# Side-chain swaps in a nanobody against a LytTR domain

The starting design was a 115-residue nanobody set against a LytTR family DNA-binding domain-containing protein from Flavihumibacter. Every structure and binding effect here was computed, so treat them as plausible estimates rather than measurements. Numbering is sequential along each chain, not by an antibody scheme.

Target sequence: MKTNYVLFKEKSTQHRISLEAILYVRSNGRHTRMYVGQSMYNISHSIQALLEQPEFANLVQIHRSFAVNICQVTAINRHELFIENLRLPIGRNFSQNVLEAFNNTT

Starting nanobody: QVQLVESGGGLVQAGGSLRLSCAASGFTDNDYDPYWYRQAPGKEREWVAAIESGDGSTEYADSVKGRFTISRDNAKNTVYLQMNSLKPEDTAVYYCYVIGEGQYWGQGTQVTVSA

In silico complex, binder last:
């Protein structure tokens, strides 16, 4: 049985994060923040660097400033996607890839 | 606590202009992404415009492109929607929406465009 957890270090503290509980990642050019359930973690990686790690395979970049856990997405349209009632933007250059990722989630 | 208050709606004749405002309070800095949405009677709420907090780039729905301009004044923590060349089809409740430390909606402001 495989565990659905990842370990990462924030400052001096090691965290165990459930991959299924990850909602989204937001970058403002100065910080990258990962939202997990009701918690937030500051990430030392850029979104691109984070997405290159194999343990984060469920994260899909949807916008230059956002990546989402595609397994948490409940609906999409041309401009946005939904994690329940949370709305996140889909960048124009990301639309096809996001649609493909959403449709391939089982 | 974060609060969003829209204002500037009203009745205007087709071809006219309105400027909507969204006063944001409770944020510690400018680290939020503001959006305008609208909802016409009997329709789903739809995205209208966005401005990126990082570089200030703007995006618009095709139905309003060239007529509407989103902007922000960081000193006042206020987001604007300048609406020009208004059409009856623009009649809706307009909502401010932000993403930052969470997600927040304003209560909306009515815009009515008469023929």
């Amino acid at each position: 049985m495989k565990t659905n957890y990842v370990l990462f270090k924030e400052k001096s503290t090691q965290h165990r994060i459930s991959l299924e509980a990850i909602l989204y990642v937001r970058s403002n050019g100065r910080h990258t923040r990962m939202y997990v359930g009701q918690s937030m973690y500051n990430i030392s990686h850029s979104i691109q660097a984070l997405l290159e790690q194999p343990e984060f395979a469920n994260l899909v970049q949807i916008h230059r400033s956002f990546a989402v856990n595609i397994c948490q997405v409940t609906a999409i349209n041309r401009h946005e996607l939904f994690i329940e009632n949370l709305r996140l933007p889909i960048g124009r250059n990301f639309s096809q890839n996001v649609l493909e990722a959403f449709n391939n989630t089982t | 606590q974060v609060q969003l208050v829209e204002s500037g709606g009203g009745l205007v004749q087709a071809g006219g202009s309105l400027r909507l405002s969204c006063a944001a309070s409770g944020f510690t800095d400018n680290d939020y992404d503001p959006y305008w949405y609208r909802q016409a009677p009997g329709k789903e709420r739809e995205w209208v415009a966005a401005i990126e907090s990082g570089d200030g780039s703007t995006e618009y729905a095709d139905s309003v492109k060239g007529r509407f301009t989103i902007s922000r004044d960081n000193a006042k923590n206020t987001v604007y929607l300048q609406m020009n060349s208004l059409k009856p089809e623009d009649t809706a409740v307009y909502y401010c929406y932000v993403i930052g430390e969470g997600q927040y909606w304003g209560q909306g402001t009515q815009v009515t465009v008469s023929a």

The binder lay across the target's strands and neighboring loops. In CDR1, Asp31 and Asp33 paired with target Arg26, and Asp31 also reached target Arg33 and Asn28. CDR2 met target Arg64, while CDR3 touched target Phe66 and the Leu86 to Leu88 stretch. Framework residues Tyr37, Trp47 and Trp105 covered target His79, Glu80 and Arg87.

## Trial 1: Asp31Tyr/Tyr35Trp/Ser57Leu/Tyr97Ile

The predicted affinity conferred by Asp31Tyr/Tyr35Trp/Ser57Leu/Tyr97Ile fell far below that of the starting design, which stayed the current lead. No reliable complex emerged. The swaps removed side chains that had bonded to target Arg26, Asn28, Arg33, Arg64 and Arg87, and added bulk beside target Pro89, so blame could not be assigned.

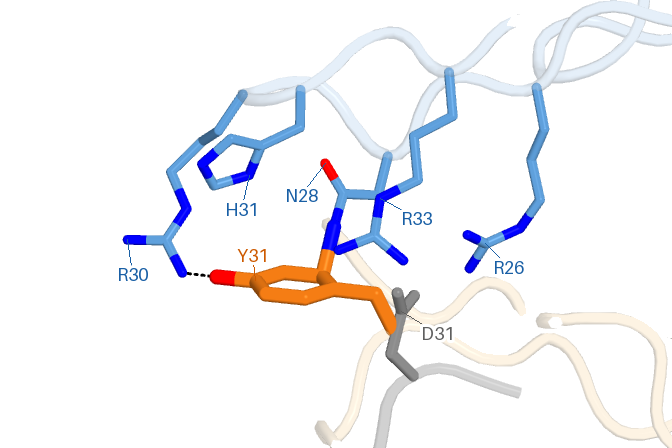
Asp31Tyr near target Arg26, Asn28 and Arg33, with the old side chain gray, the new one orange and target residues blue. Only one of the repeated predictions is pictured each time, with dashes for its possible hydrogen bonds; the text counts only contacts that most of the models share.

## Trial 2: Ser57Ile

With Ser57Ile, the binder was expected to bind about as tightly, and the current lead stayed. This CDR2 position traded a hydrogen bond to target Arg64 for packing against it, while binder Glu52 gained contact with target His63. Arginine offers both a polar tip and a hydrocarbon stem, which may explain the even exchange.

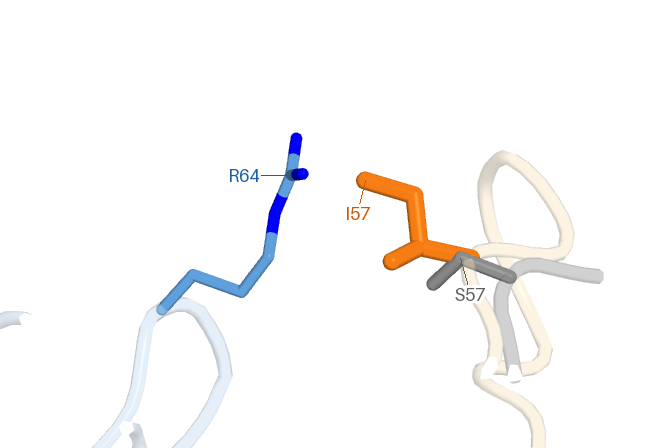
Ser57Ile beside target Arg64.

## Trial 3: Ile99Gln

In the Ile99Gln variant, predicted recognition of the target was far poorer than in the current lead. The CDR3 isoleucine had rested on target Phe66 and Leu88. The variant's placement was uncertain, but a polar amide plausibly suited that greasy patch badly.

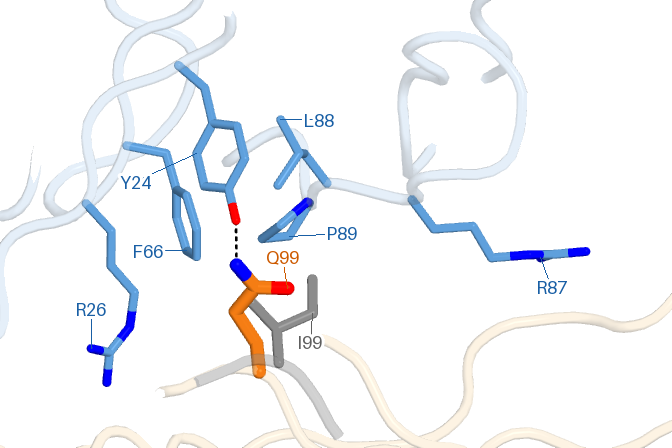
Ile99Gln near target Phe66 and Leu88.

## Trial 4: Asp31Ser

If I had to sum up the prediction for Asp31Ser, it'd be much worse. No dependable pose remained. Short, neutral serine cannot replace aspartate's salt bridges to target Arg26 and Arg33, which suggests that the charge mattered.

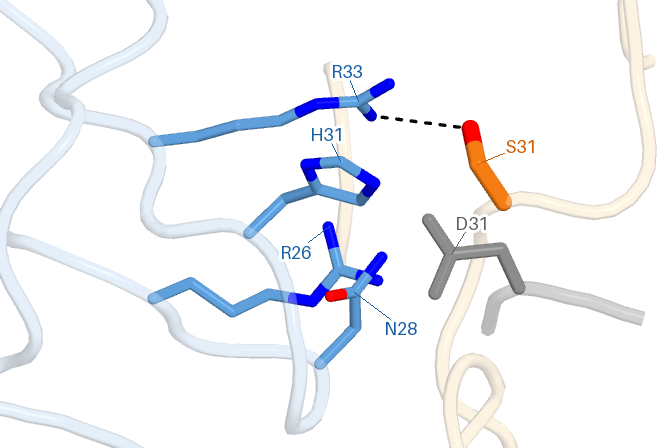
Asp31Ser near target Arg26, Asn28 and Arg33.

## Trial 5: Tyr97Phe/Ile99Leu

The Tyr97Phe/Ile99Leu variant's predicted engagement with the target faded sharply, leaving no trustworthy arrangement. Phenylalanine lacks the hydroxyl available for CDR3 Tyr97's bond to the target Arg87 backbone, and leucine branches differently from the isoleucine that met target Phe66 and Leu88. Either change could have been responsible.

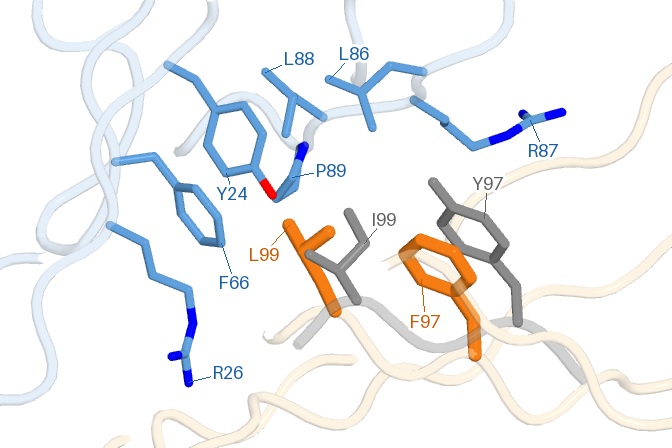
Tyr97Phe/Ile99Leu near target Phe66, Arg87 and Leu88.

## Trial 6: Asp31Glu

The computed affinity conferred by Asp31Glu trailed that of the current lead, and the pose was uncertain. Glutamate keeps the charge but adds a methylene, so the fit among target Arg26, Asn28 and Arg33 probably depended on length too.

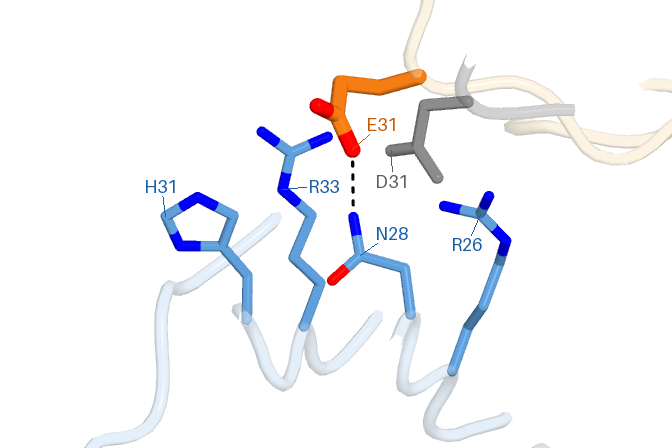
Asp31Glu near target Arg26, Asn28 and Arg33.

## Trial 7: Gln103Val

With Gln103Val, the binder was expected to bind more tightly, and this became the current lead. Both CDR3 side chains leaned on target Leu86, while binder Ile99 lost its contact with target Leu88. Valine is a natural neighbor for leucine, but the contacts did not clearly explain the gain.

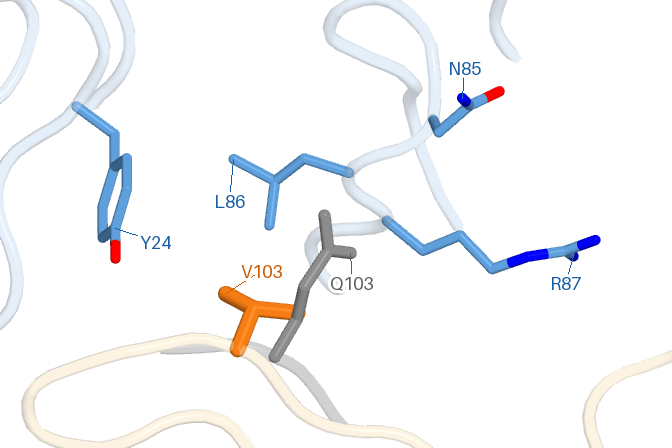
Gln103Val near target Asn85 and Leu86.

## Trial 8: Glu52Tyr

In the Glu52Tyr variant, predicted recognition improved over the current lead, so the swap was carried forward. The CDR2 glutamate had touched target Arg64 and hydrogen-bonded to target Ser65. Tyrosine instead bonded to target His63 and packed against both it and Pro89, probably benefiting from a broad ring with a polar tip.

Binder Glu59 also left target Arg92 for His63 and Arg64, and the backbone of binder Arg45 gained a bond to target Arg87.

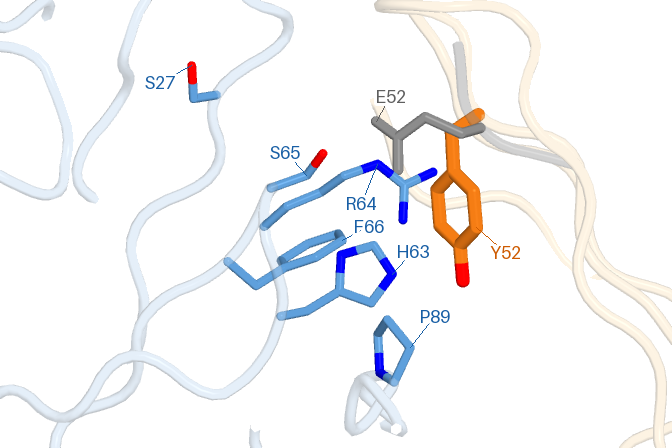
Glu52Tyr near target His63, Arg64, Ser65 and Pro89.

## Trial 9: Tyr32Asp/Val103Leu

My summary of the prediction for Tyr32Asp/Val103Leu would be far worse. CDR1 Tyr32 had only grazed target Arg26, and binder Val103 had rested on target Leu86. With no credible pose, these modest contacts left the size of the loss unexplained.

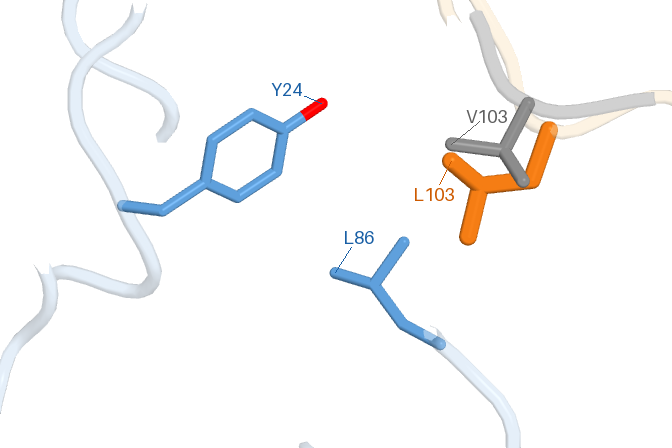
Val103Leu near target Tyr24 and Leu86, with the variant laid onto the earlier design's pose.

## Trial 10: Tyr35His/Tyr97Arg

Modelled engagement dropped steeply for Tyr35His/Tyr97Arg, which could not be placed reliably. The binder's Tyr35 had covered target Pro89, and its Tyr97 had held target Arg87. A smaller ring at the first site and like-charge repulsion at the second were both plausible costs.

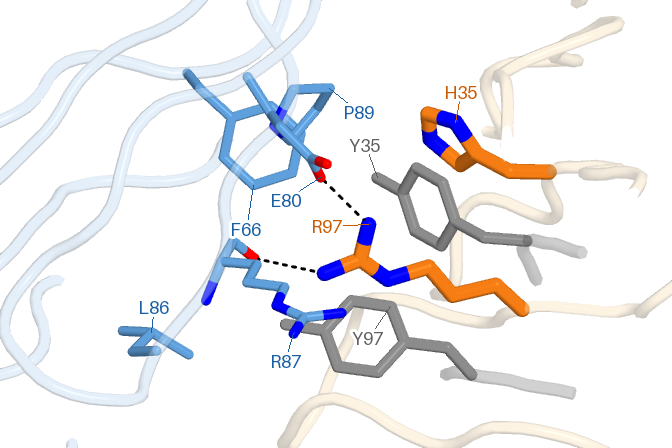
Tyr35His/Tyr97Arg near target Arg87 and Pro89.

## Trial 11: Asp31Glu/Tyr35Trp

The predicted affinity conferred by Asp31Glu/Tyr35Trp lagged far behind that of the current lead. Glutamate kept target Asn28 but traded the Arg26 salt bridge for a backbone hydrogen bond, pairing with target Arg30 and Arg33 instead. Tryptophan spread beyond target Pro89 onto Arg87 and Leu88.

Meanwhile, binder Tyr52 gained target Phe66 but lost its bond to His63, and binder Arg45 lost its bond to target Arg87. The larger side chains may have disturbed the overall fit.

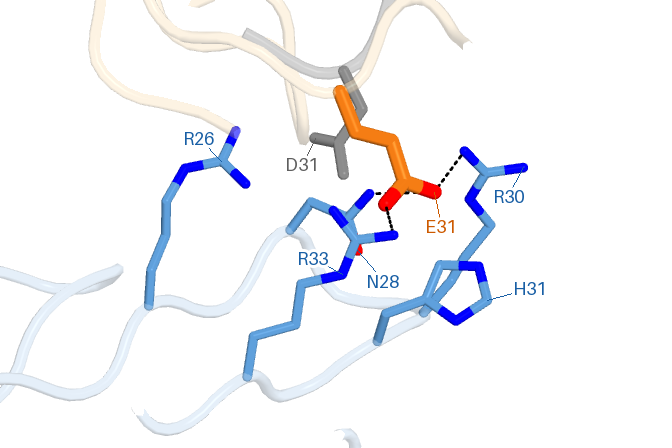
Asp31Glu near target Arg26, Asn28, Arg30 and Arg33.

## Trial 12: Tyr97Leu

With Tyr97Leu, the binder was expected to bind much less tightly, and no convincing pose appeared. Leucine offers neither a flat ring to lie against target Arg87 nor a hydroxyl for its backbone, so hydrophobicity alone seemed insufficient.

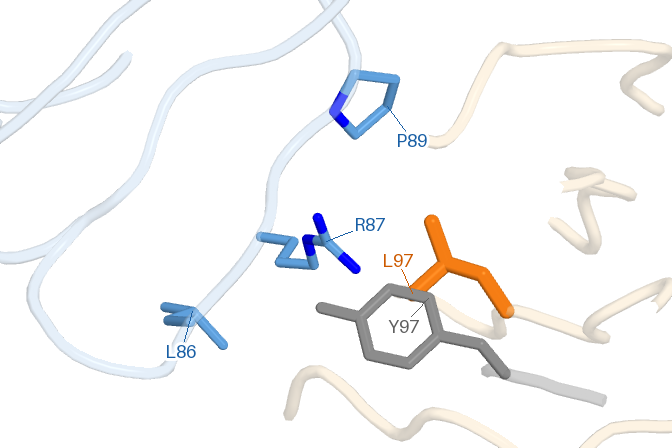
Tyr97Leu near target Leu86, Arg87 and Pro89.

## Trial 13: Tyr32Asp/Tyr35Arg/Tyr52Phe/Ser57Tyr

In the Tyr32Asp/Tyr35Arg/Tyr52Phe/Ser57Tyr variant, computed recognition was far poorer than in the current lead. The swaps removed side chains that had bonded to target His63 and Arg64, put a positive charge where a ring had met target Pro89, and added an acid near target Arg26. The pose was unresolved and no single cause stood out.

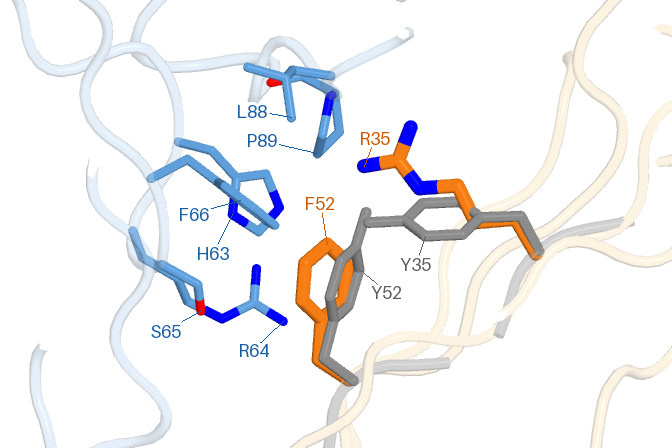
Tyr35Arg/Tyr52Phe near target His63, Phe66 and Pro89, with the variant laid onto the earlier design's pose.

## Trial 14: Ser53Ala/Gly100Asn/Glu101Gly/Val103Glu

In a word, the prediction for Ser53Ala/Gly100Asn/Glu101Gly/Val103Glu was better, and it became the current lead. CDR2 Ala53 gave up serine's hydrogen bond to target Arg26. In CDR3, Asn100 bonded to target Tyr35, as glycine's backbone had. Gly101 made a backbone bond to target Tyr24, where glutamate had only brushed target Arg33 and Tyr35.

Position 103 moved from target Leu86 to Asn85, binder Ile99 left target Phe66 for Leu86 and Leu88, and binder Arg45 lost its bond to target Arg87. Relocating the flexible glycine may have let CDR3 settle differently, but no swap was isolated.

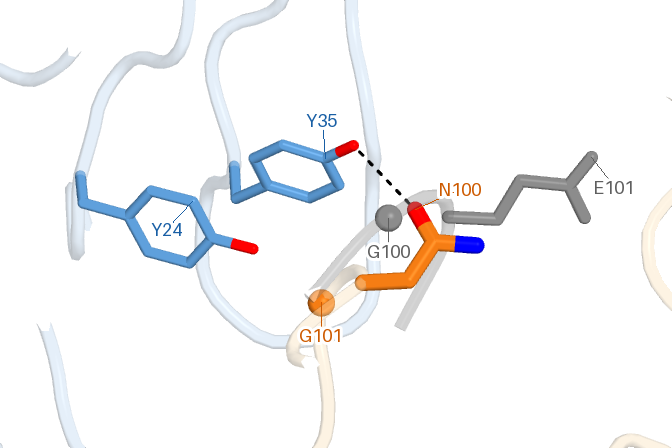
Gly100Asn/Glu101Gly near target Tyr24 and Tyr35, with the old binder laid onto the new pose.

## Trial 15: Tyr97Ile

The Tyr97Ile variant's predicted engagement weakened relative to the current lead. Isoleucine made no lasting contact where tyrosine had held target Arg87. Binder Tyr37 also lost its bond to target Glu80 and its packing on Arg87, suggesting that Tyr97 supported the surrounding interface. New salt bridges, from binder Asp29 to target Arg33 and binder Arg45 to target Glu80, apparently did not compensate.

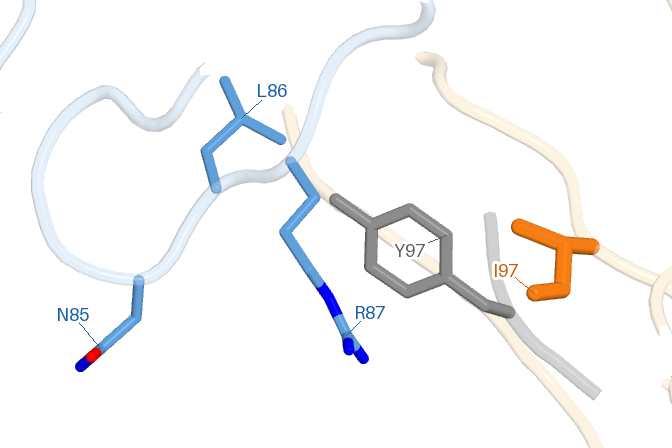
Tyr97Ile near target Asn85, Leu86 and Arg87.

## Trial 16: Glu59Val

The modelled affinity conferred by Glu59Val fell well short of the current lead's. The CDR2 glutamate had hydrogen-bonded to target His63, whereas valine found no consistent partner. Losing that bond, along with a negative charge near a basic surface, may explain the drop.

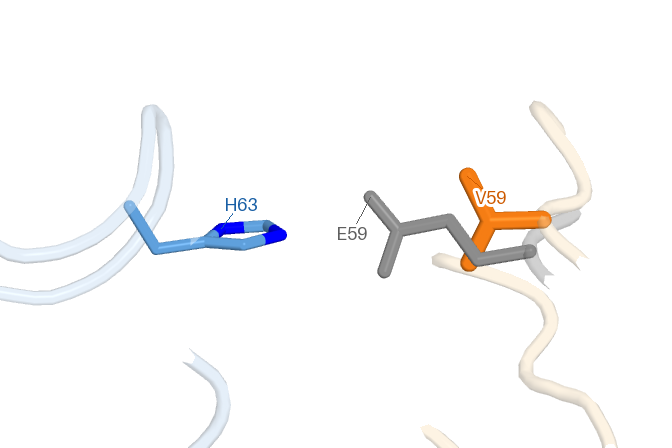
Glu59Val beside target His63.

## Trial 17: Ile99Val/Gly102Gln

With Ile99Val/Gly102Gln, the binder was expected to bind more tightly, making this the current lead. Valine kept isoleucine's hydrophobic, beta-branched character and its contacts with target Leu86 and Leu88, but dropped target Tyr24. Gln102, like glycine, only skimmed target Leu86. The contacts did not reveal which CDR3 swap helped, or why.

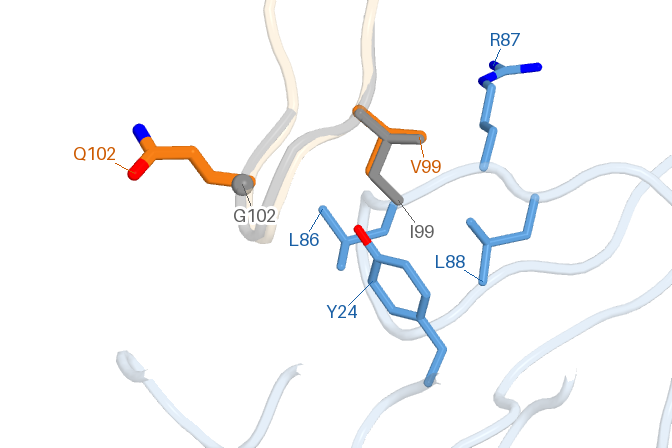
Ile99Val/Gly102Gln near target Tyr24, Leu86 and Leu88.

## Trial 18: Asp31Gln/Gly54Ser/Glu59Asn/Glu103His

In the Asp31Gln/Gly54Ser/Glu59Asn/Glu103His variant, predicted recognition was much poorer than in the current lead. Gln31 still touched target Asn28 and Arg33 but lost both salt bridges, and Asn59 lost the bond to target His63. Ser54 gained a bond to target Ser65, and His103 one to the target Asn85 backbone. Removing three acids against an arginine-rich face probably outweighed these additions.

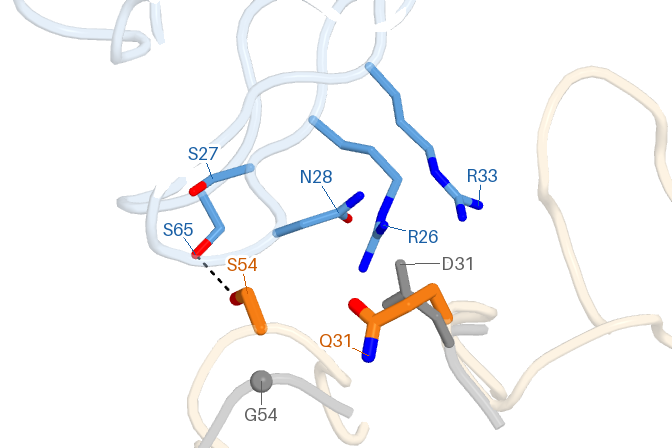
Asp31Gln/Gly54Ser near target Arg26, Asn28, Arg33 and Ser65.

## Trial 19: Asp33Ile/Glu59Met

I'd sum up the computed result for Asp33Ile/Glu59Met as far worse. Ile33 exchanged the salt bridge to target Arg26 for packing on it and Phe66. Met59 abandoned target His63 for Pro89, Ile90 and Gly91. The added nonpolar contact seemingly could not replace the two acids' interactions.

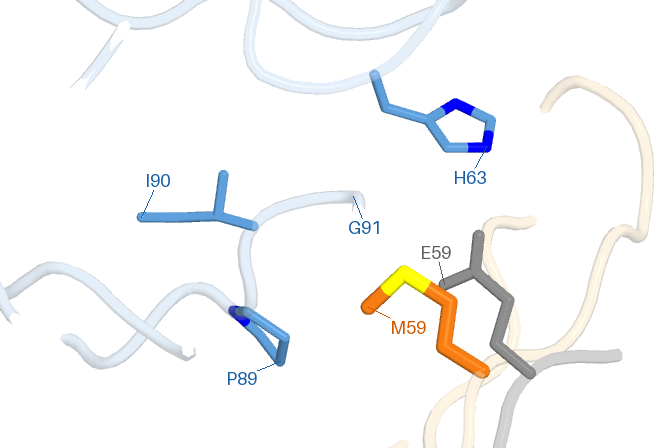
Glu59Met near target His63, Pro89, Ile90 and Gly91.

## The final design and what the target wants

The best design came from trial 17 and differed from the start by Glu52Tyr/Ser53Ala/Ile99Val/Gly100Asn/Glu101Gly/Gly102Gln/Gln103Glu. It was predicted to bind far better, with a confidently modelled interface.

Final nanobody: QVQLVESGGGLVQAGGSLRLSCAASGFTDNDYDPYWYRQAPGKEREWVAAIYAGDGSTEYADSVKGRFTISRDNAKNTVYLQMNSLKPEDTAVYYCYVVNGQEYWGQGTQVTVSA

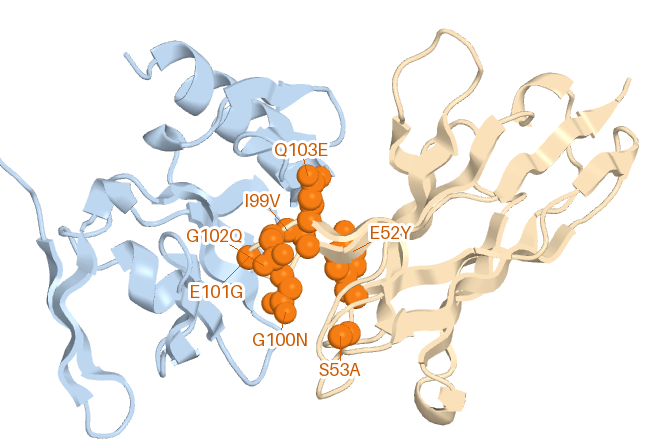
The whole final complex, with the target pale blue, the binder pale orange and side chains that differ from the start as orange spheres.

The predictions favor acids facing the target's basic residues: binder Asp31 at target Arg26 and Arg33, and binder Glu59 at target His63. Binder Asp33 and Asp55 add salt bridges to target Arg26 and Arg64, though neither was tested alone.

They also favor tyrosine at binder position 52, against target His63, Phe66 and Pro89, and at 97, against target Arg87. Binder Tyr35 is worth keeping on target Pro89, although it was only changed in combinations, and the untested framework aromatics Tyr37, Trp47 and Trp105 stayed in contact. Position 99 appears to want a branched hydrophobe, isoleucine or valine, on the target's leucines, while 57 tolerated either serine or isoleucine.

On these predictions, avoid neutralizing or lengthening binder Asp31, making 59 nonpolar, putting an aliphatic side chain at 97, or making 99 polar.